The binder covers a mostly helical surface of an AcrR-family DNA-binding transcriptional regulator from Actinomycetes, spanning the N-terminal helix, a mid-chain loop and nearby helices.

Target sequence: MSRDNQKQRTRVALLEAAAGMVKDGHPLTVAAVAEAAMVSTATAYRYFPNPQSLWAGLAERSGQNLHVGGLLAEAGDDPAERMDAMIRYIAGLQFGDEPSWRGLVRANLDRWFEQGGSSAESPVRGETRIRMTRQVLEPLEGVLPPEVHRRLTMALMLVYGVEALIVTRDACHLEPAEATEVMRWAAQALIRAAEAERG

Starting 81-residue minibinder: SIEEWLQYQAEKVIKQAKYFLKQGDEPSAVHYVVQSSPNMRNEDGIDKEEAIQFYKKVLKLTDNPKIKKKVEEALEEVKSE

All structures and binding changes here are computed predictions, not laboratory measurements. Each trial makes substitutions in the incumbent, the best binder so far, and they carry forward only if the variant replaces it.

Trial 1 makes Q16I, F20E and Q23M in helix 1. Q16 hydrogen-bonds to the target's G92 backbone, F20 rests on target Y89, G92 and L93, and Q23 grazes target A177. The set is predicted to be strongly affinity-reducing. No reliable pose emerges, perhaps because a charge enters a nonpolar patch while a hydrogen bond disappears.

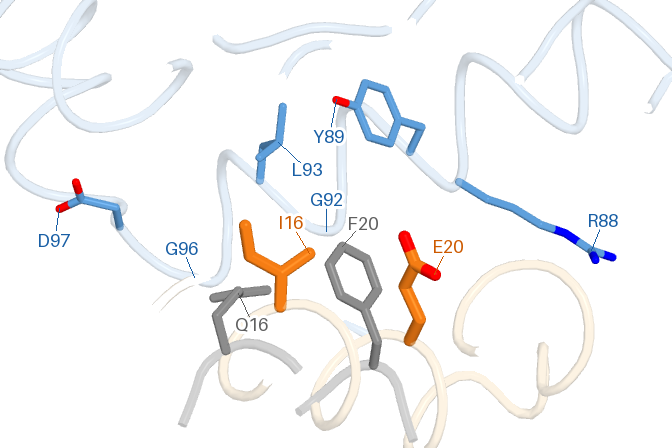
F20E and Q16I (old side chains gray, new orange) beside target Y89, G92 and L93 (blue). Throughout, dashed lines are the polar contacts of just the one model drawn; the text counts only contacts that most of the models share.

Trial 2 makes E43H and P65E. E43 grazes target Q8, and P65 has no lasting contact. With these applied, predicted binding goes up, and both carry forward. H43 rests against target Q64, a plausible source of the gain since E65 stays off the interface.

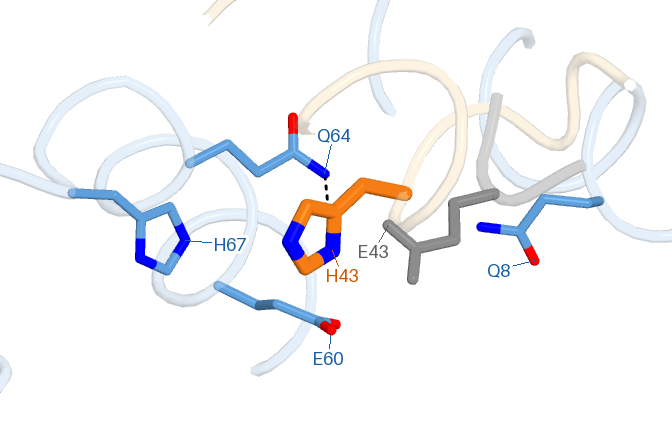
E43H beside target Q8 and Q64.

Trial 3 makes D25E, P27V and P38E. D25 forms a salt bridge with target R88, and neither proline holds a contact. Computed affinity is flagged as up, and all three are kept. The longer E25 both pairs with and lies along R88, while V27 brushes target L71 and E74. Replacing prolines may also steady helix 2.

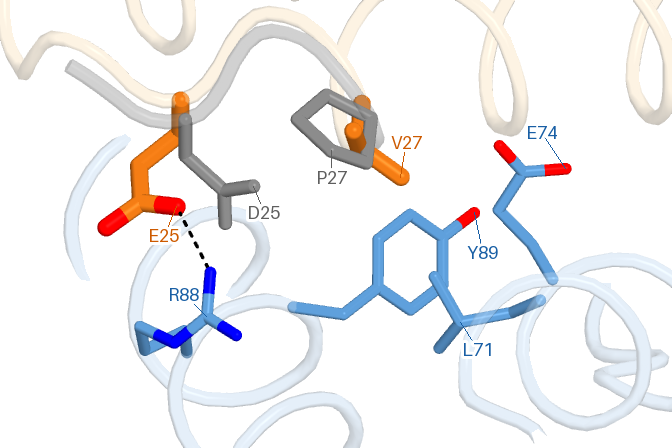
D25E and P27V beside target L71, E74 and R88.

Trial 4 makes Q9K and K56E. Q9 skims target E16, and K56 is off the interface. What happens to predicted binding is that it stays about put, so the incumbent stands. K9 pairs with E16 but nears target R61, so attraction and repulsion may cancel.

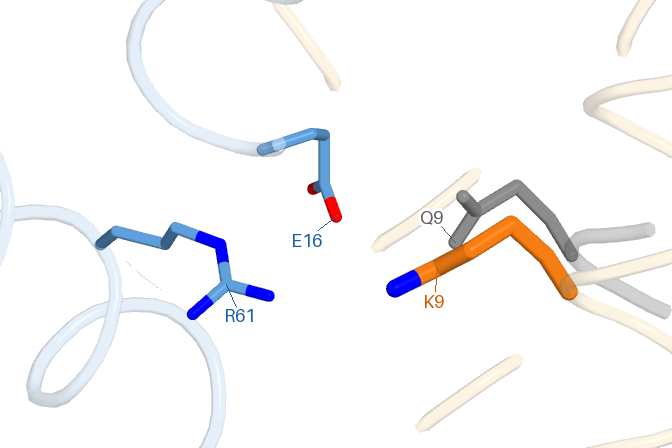
Q9K beside target E16 and R61.

Trial 5 makes F20I, H31F and D44Q. F20 covers target Y89, G92 and L93, H31 hydrogen-bonds to the target's H67 and L71 backbone, and D44 touches target Q8. Against the incumbent, modelled affinity comes out behind. I20 retains only G92, F31 packs without hydrogen bonds, and Q44 meets target V12. Either loss could be responsible.

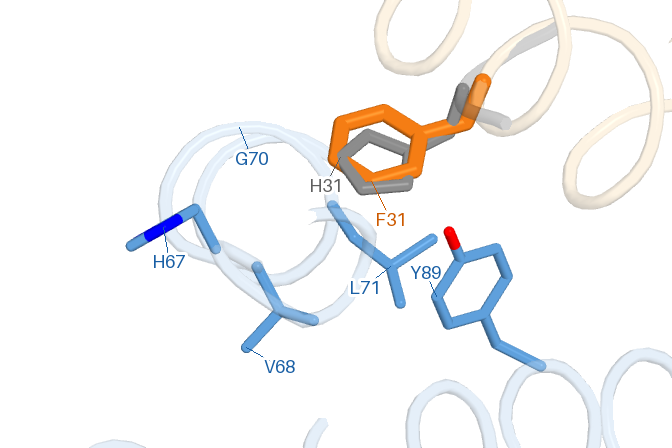
H31F beside target H67, L71 and Y89.

Trial 6 pairs Q9K with D47T. Q9 and D47 lightly touch target E16 and N5, respectively. The pair pushes predicted binding essentially nowhere and is dropped. K9 again meets both E16 and target R61, and T47 only grazes target R9, apparently adding little.

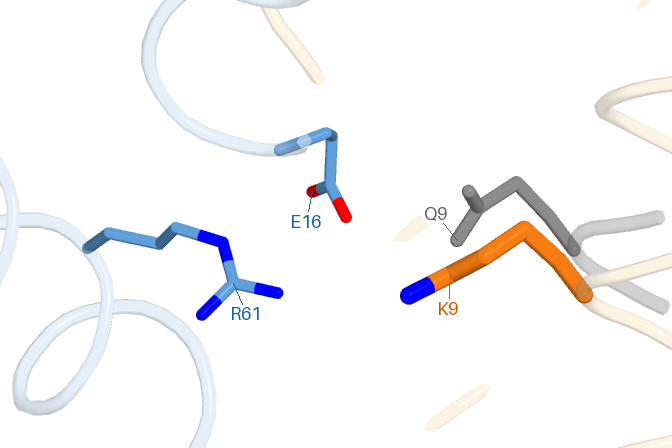
Q9K with target E16 and R61.

Trial 7 makes E25G, D44F and D47K in the loops. E25 pairs with target R88, D44 touches target Q8, and D47 grazes target N5. The prediction is strongly affinity-reducing. G25 loses contact, F44 meets target V12, and K47 approaches target R9. Charge repulsion and a looser glycine loop may both contribute.

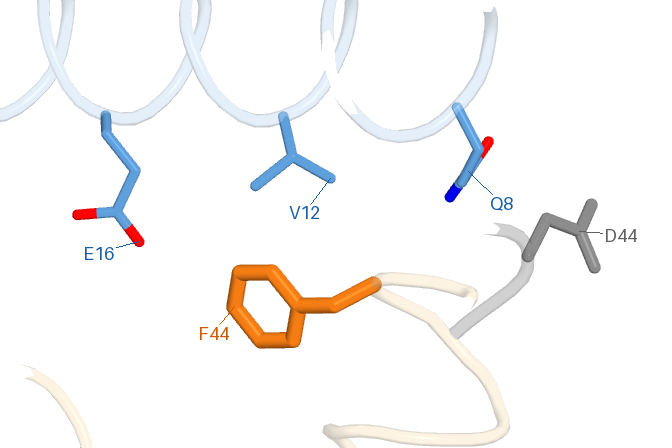
D44F near target Q8, V12 and E16, with the old binder overlaid on the new pose.

Trial 8 makes S28I, H31V and D47S. S28 and H31 contact target Y89, H31 also bonds to target backbone, and D47 skims target N5. If these are applied, binding is expected to fall sharply. I28 adds contact with target L71 and R88, and S47 still skims N5, but V31 loses Y89 and the hydrogen bonds. Those losses, or β-branched residues straining helix 2, may explain it.

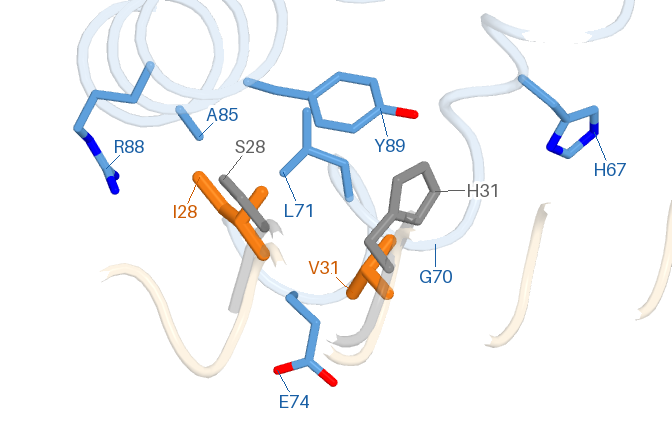
H31V and S28I beside target H67, L71, R88 and Y89.

Trial 9 makes S37I, D47T and A74I. Only D47 reaches the target, grazing its N5. Predicted affinity registers as up, giving a new incumbent. T47 rests on target M1, and binder Q35, N39 and H43 form new hydrogen bonds to target H67, Q64 and Q8. D47T brought no gain alongside Q9K, so the isoleucines, though off the interface, may help indirectly.

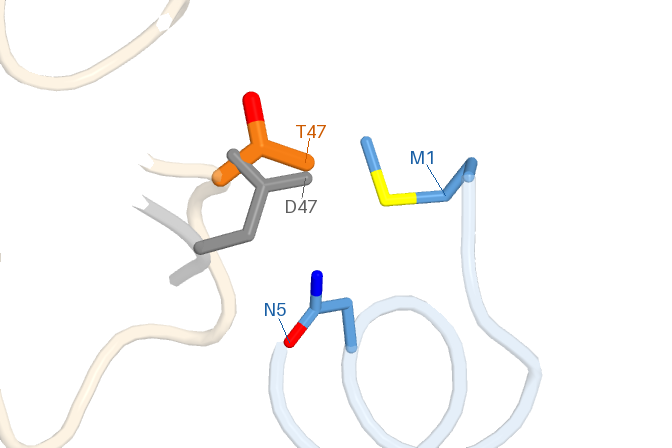
D47T beside target M1 and N5.

Trial 10 makes W5R, E25N and V27A. W5 brushes target E16, E25 pairs with target R88, and V27 skims target L71 and E74. Modelled binding stays roughly where it was, and the incumbent remains. R5 nears target R61, N25 gives up the salt bridge, and A27 grazes E74. The bridge may be dispensable, or offset by a new hydrogen bond from binder S36 to target N65.

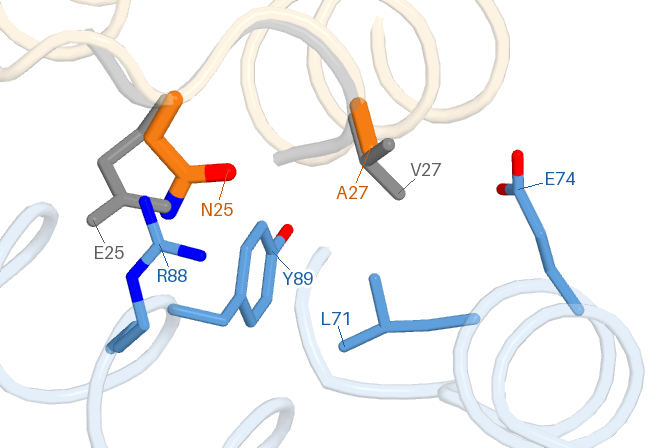
E25N and V27A beside target E74, R88 and Y89.

Trial 11 makes Q16S and E25Q. Q16 bonds to the target's G92 backbone and touches its L93, while E25 pairs with target R88. Predicted affinity comes out far behind the incumbent's. S16 loses contact, and Q25 bonds to the R88 backbone instead. Since trial 10 tolerates losing the salt bridge, shortening Q16 is the likelier cause.

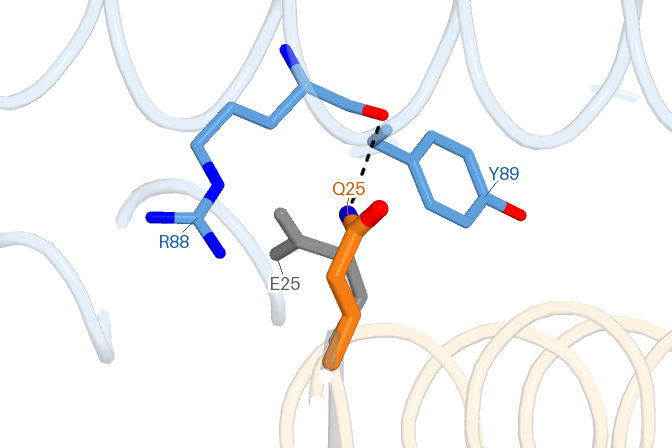
E25Q beside target R88 and Y89.

Trial 12 makes W5R, E25D and Y32H. W5 grazes target E16, E25 pairs with target R88, and Y32 lies against target Y89 and L93. Together they push computed binding steeply downward. R5 approaches target R9, D25 keeps the salt bridge, and H32 adds a hydrogen bond to Y89. Repulsion or the smaller, more polar ring may be costly, but the contacts do not settle it.

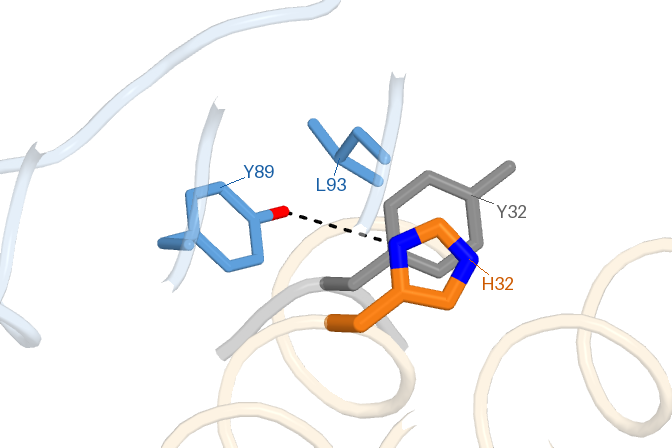
Y32H beside target Y89 and L93.

Trial 13 makes Y19W, H31L and Q35Y. Y19 covers target G92, F95 and G96, H31 bonds to the target's H67 backbone, and Q35 bonds to target Y89 and the N65–H67 backbone. The combination is modelled as affinity-reducing. W19 additionally reaches target P176, L31 loses its hydrogen bond, and Y35 bonds only to target H67 and L71. Extra bulk seems a poor trade for the original polar network.

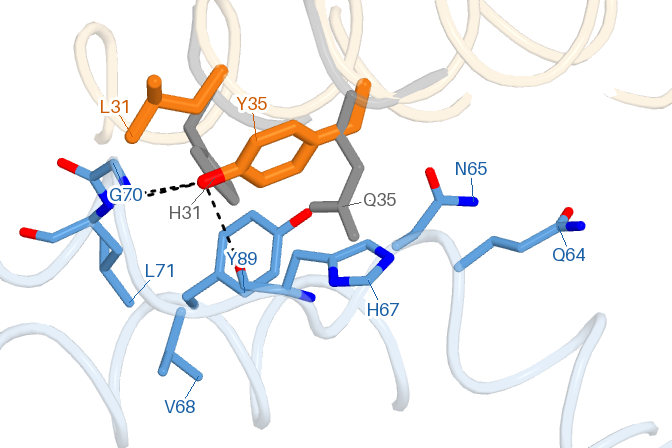
Q35Y and H31L beside target N65, H67, L71 and Y89.

Trial 14 makes Y32L, Q35M and E50R. Y32 contacts target Y89 and L93, Q35 grips the target's N65–H67 backbone, and E50 pairs with target R9. Once these are applied, predicted binding drops sharply. The pose shifts, L32 hardly reaches its partners, M35 merely rests on H67, and R50 loses contact. Any of these losses could matter.

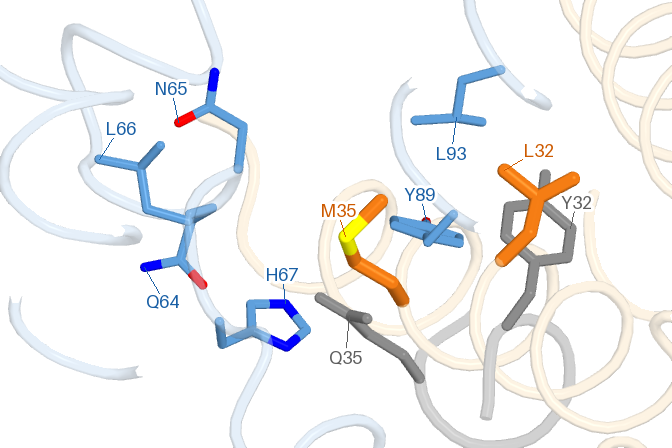
Q35M and Y32L beside target H67, Y89 and L93.

Trial 15 makes Y32L, Q35R and S36D. Y32 and Q35 both engage target Y89, and S36 grazes target N65. Computed affinity is flagged as far down. L32 again makes scant contact, R35 loses the bonds to target L66 and H67, and D36 still grazes N65. Binder Q16 also loses its hold, suggesting the disruption spreads to helix 1.

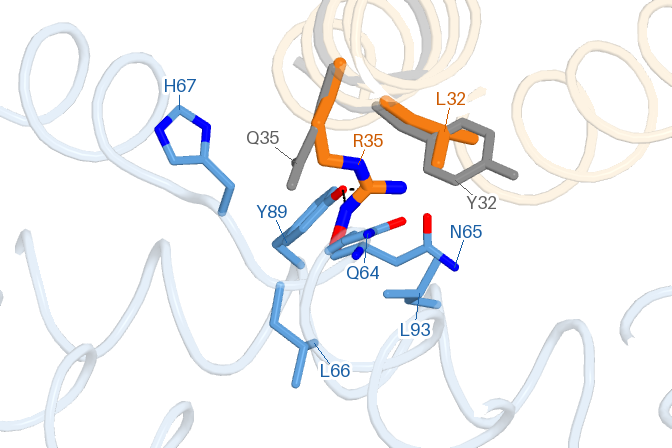
Q35R and Y32L beside target N65, H67, Y89 and L93.

Trial 16 makes S28F, D44I and E50V. S28 touches target Y89, while D44 and E50 form salt bridges with target R61 and R9. What follows is a fall in predicted binding. F28 spreads onto target L71, A85 and R88, but I44 and V50 cannot pair with arginines, which probably outweighs the added packing.

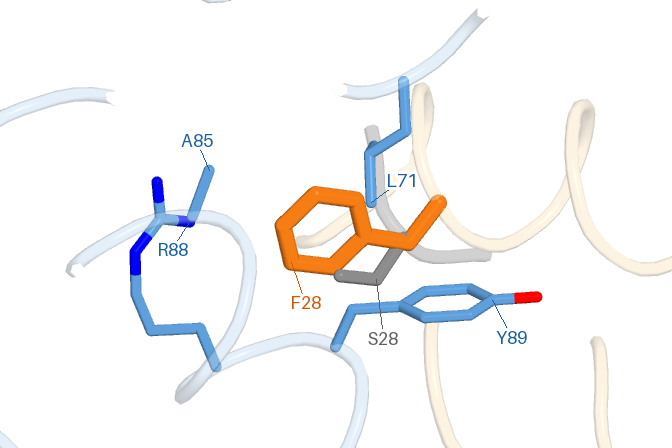
S28F beside target L71, A85, R88 and Y89.

Trial 17 makes E25N, I37S and T47D. E25 pairs with target R88, I37 is off the interface, and T47 touches target M1. The variant's expected affinity trails the incumbent's. N25 only brushes R88, D47 skims target N5, and binder H43 loses its hold on target Q8 and Q64. With E25N tolerated in trial 10, the two reversions are the likelier cause.

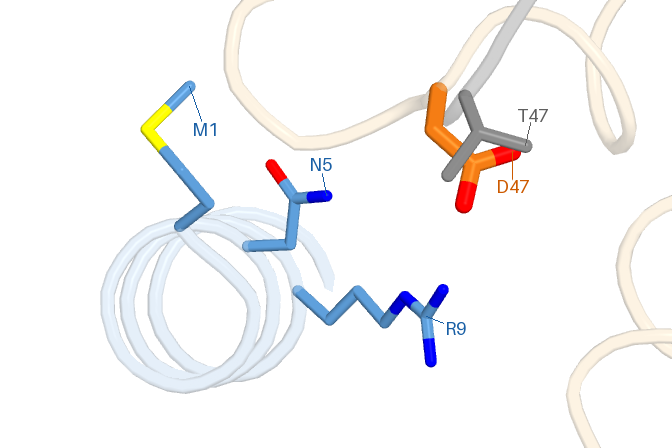
T47D beside target M1, N5 and R9.

Trial 18 makes Q35Y and N39F. Q35 bonds to the target's N65–H67 backbone and Y89, and N39 to target Q64 and N65. The pair pushes predicted binding downward. Both rings make contact, but their hydrogen bonding shrinks to Y35 reaching the Q64 backbone. Amides, which both donate and accept hydrogen bonds, probably suit this stretch better.

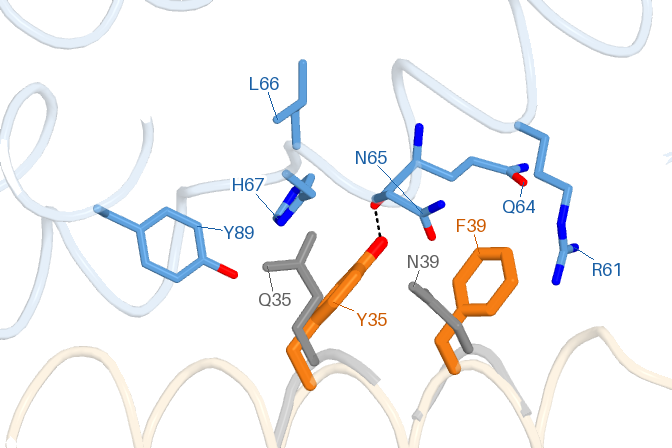
Q35Y and N39F beside target Q64, N65 and H67.

The best design is that of trial 9, carrying D25E, P27V, S37I, P38E, E43H, D47T, P65E and A74I. It is predicted to bind far better than the start, with a confidently modelled interface.

Final sequence: SIEEWLQYQAEKVIKQAKYFLKQGEEVSAVHYVVQSIENMRNHDGITKEEAIQFYKKVLKLTDNEKIKKKVEEILEEVKSE

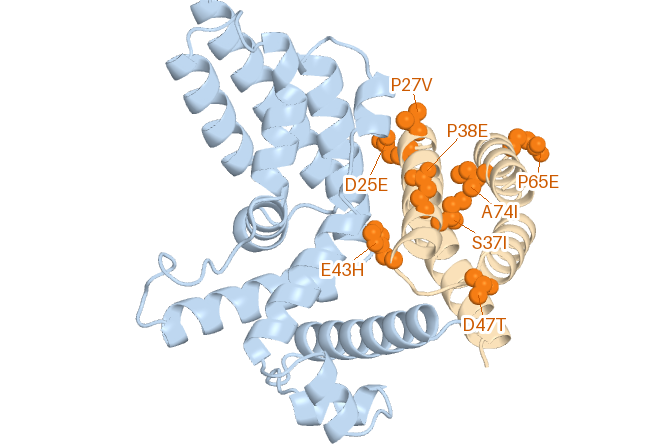
The final complex, target pale blue and binder pale orange, with side chains that differ from the start as orange spheres.

The predictions favor a binder with aromatic side chains at Y19, F20 and Y32, covering the target's patch from Y89 to G96. Around them, they favor polar groups that reach target backbone: Q16 to G92, H31 to H67, Q35 to N65–H67, and N39 to Q64. At the edges, acidic D44 and E50 suit target R61 and R9, while H43 and T47 rest on target Q64 and M1. Binder E25 suits target R88, though that salt bridge appears negotiable.

The predictions disfavor trading the backbone-binding residues for hydrophobic ones, shortening Q16, shrinking F20 or Y32, and placing positive charge near target R9. Added nonpolar contact does not rescue variants that give up key polar interactions. Every trial combines substitutions, so these preferences for single positions remain inferences.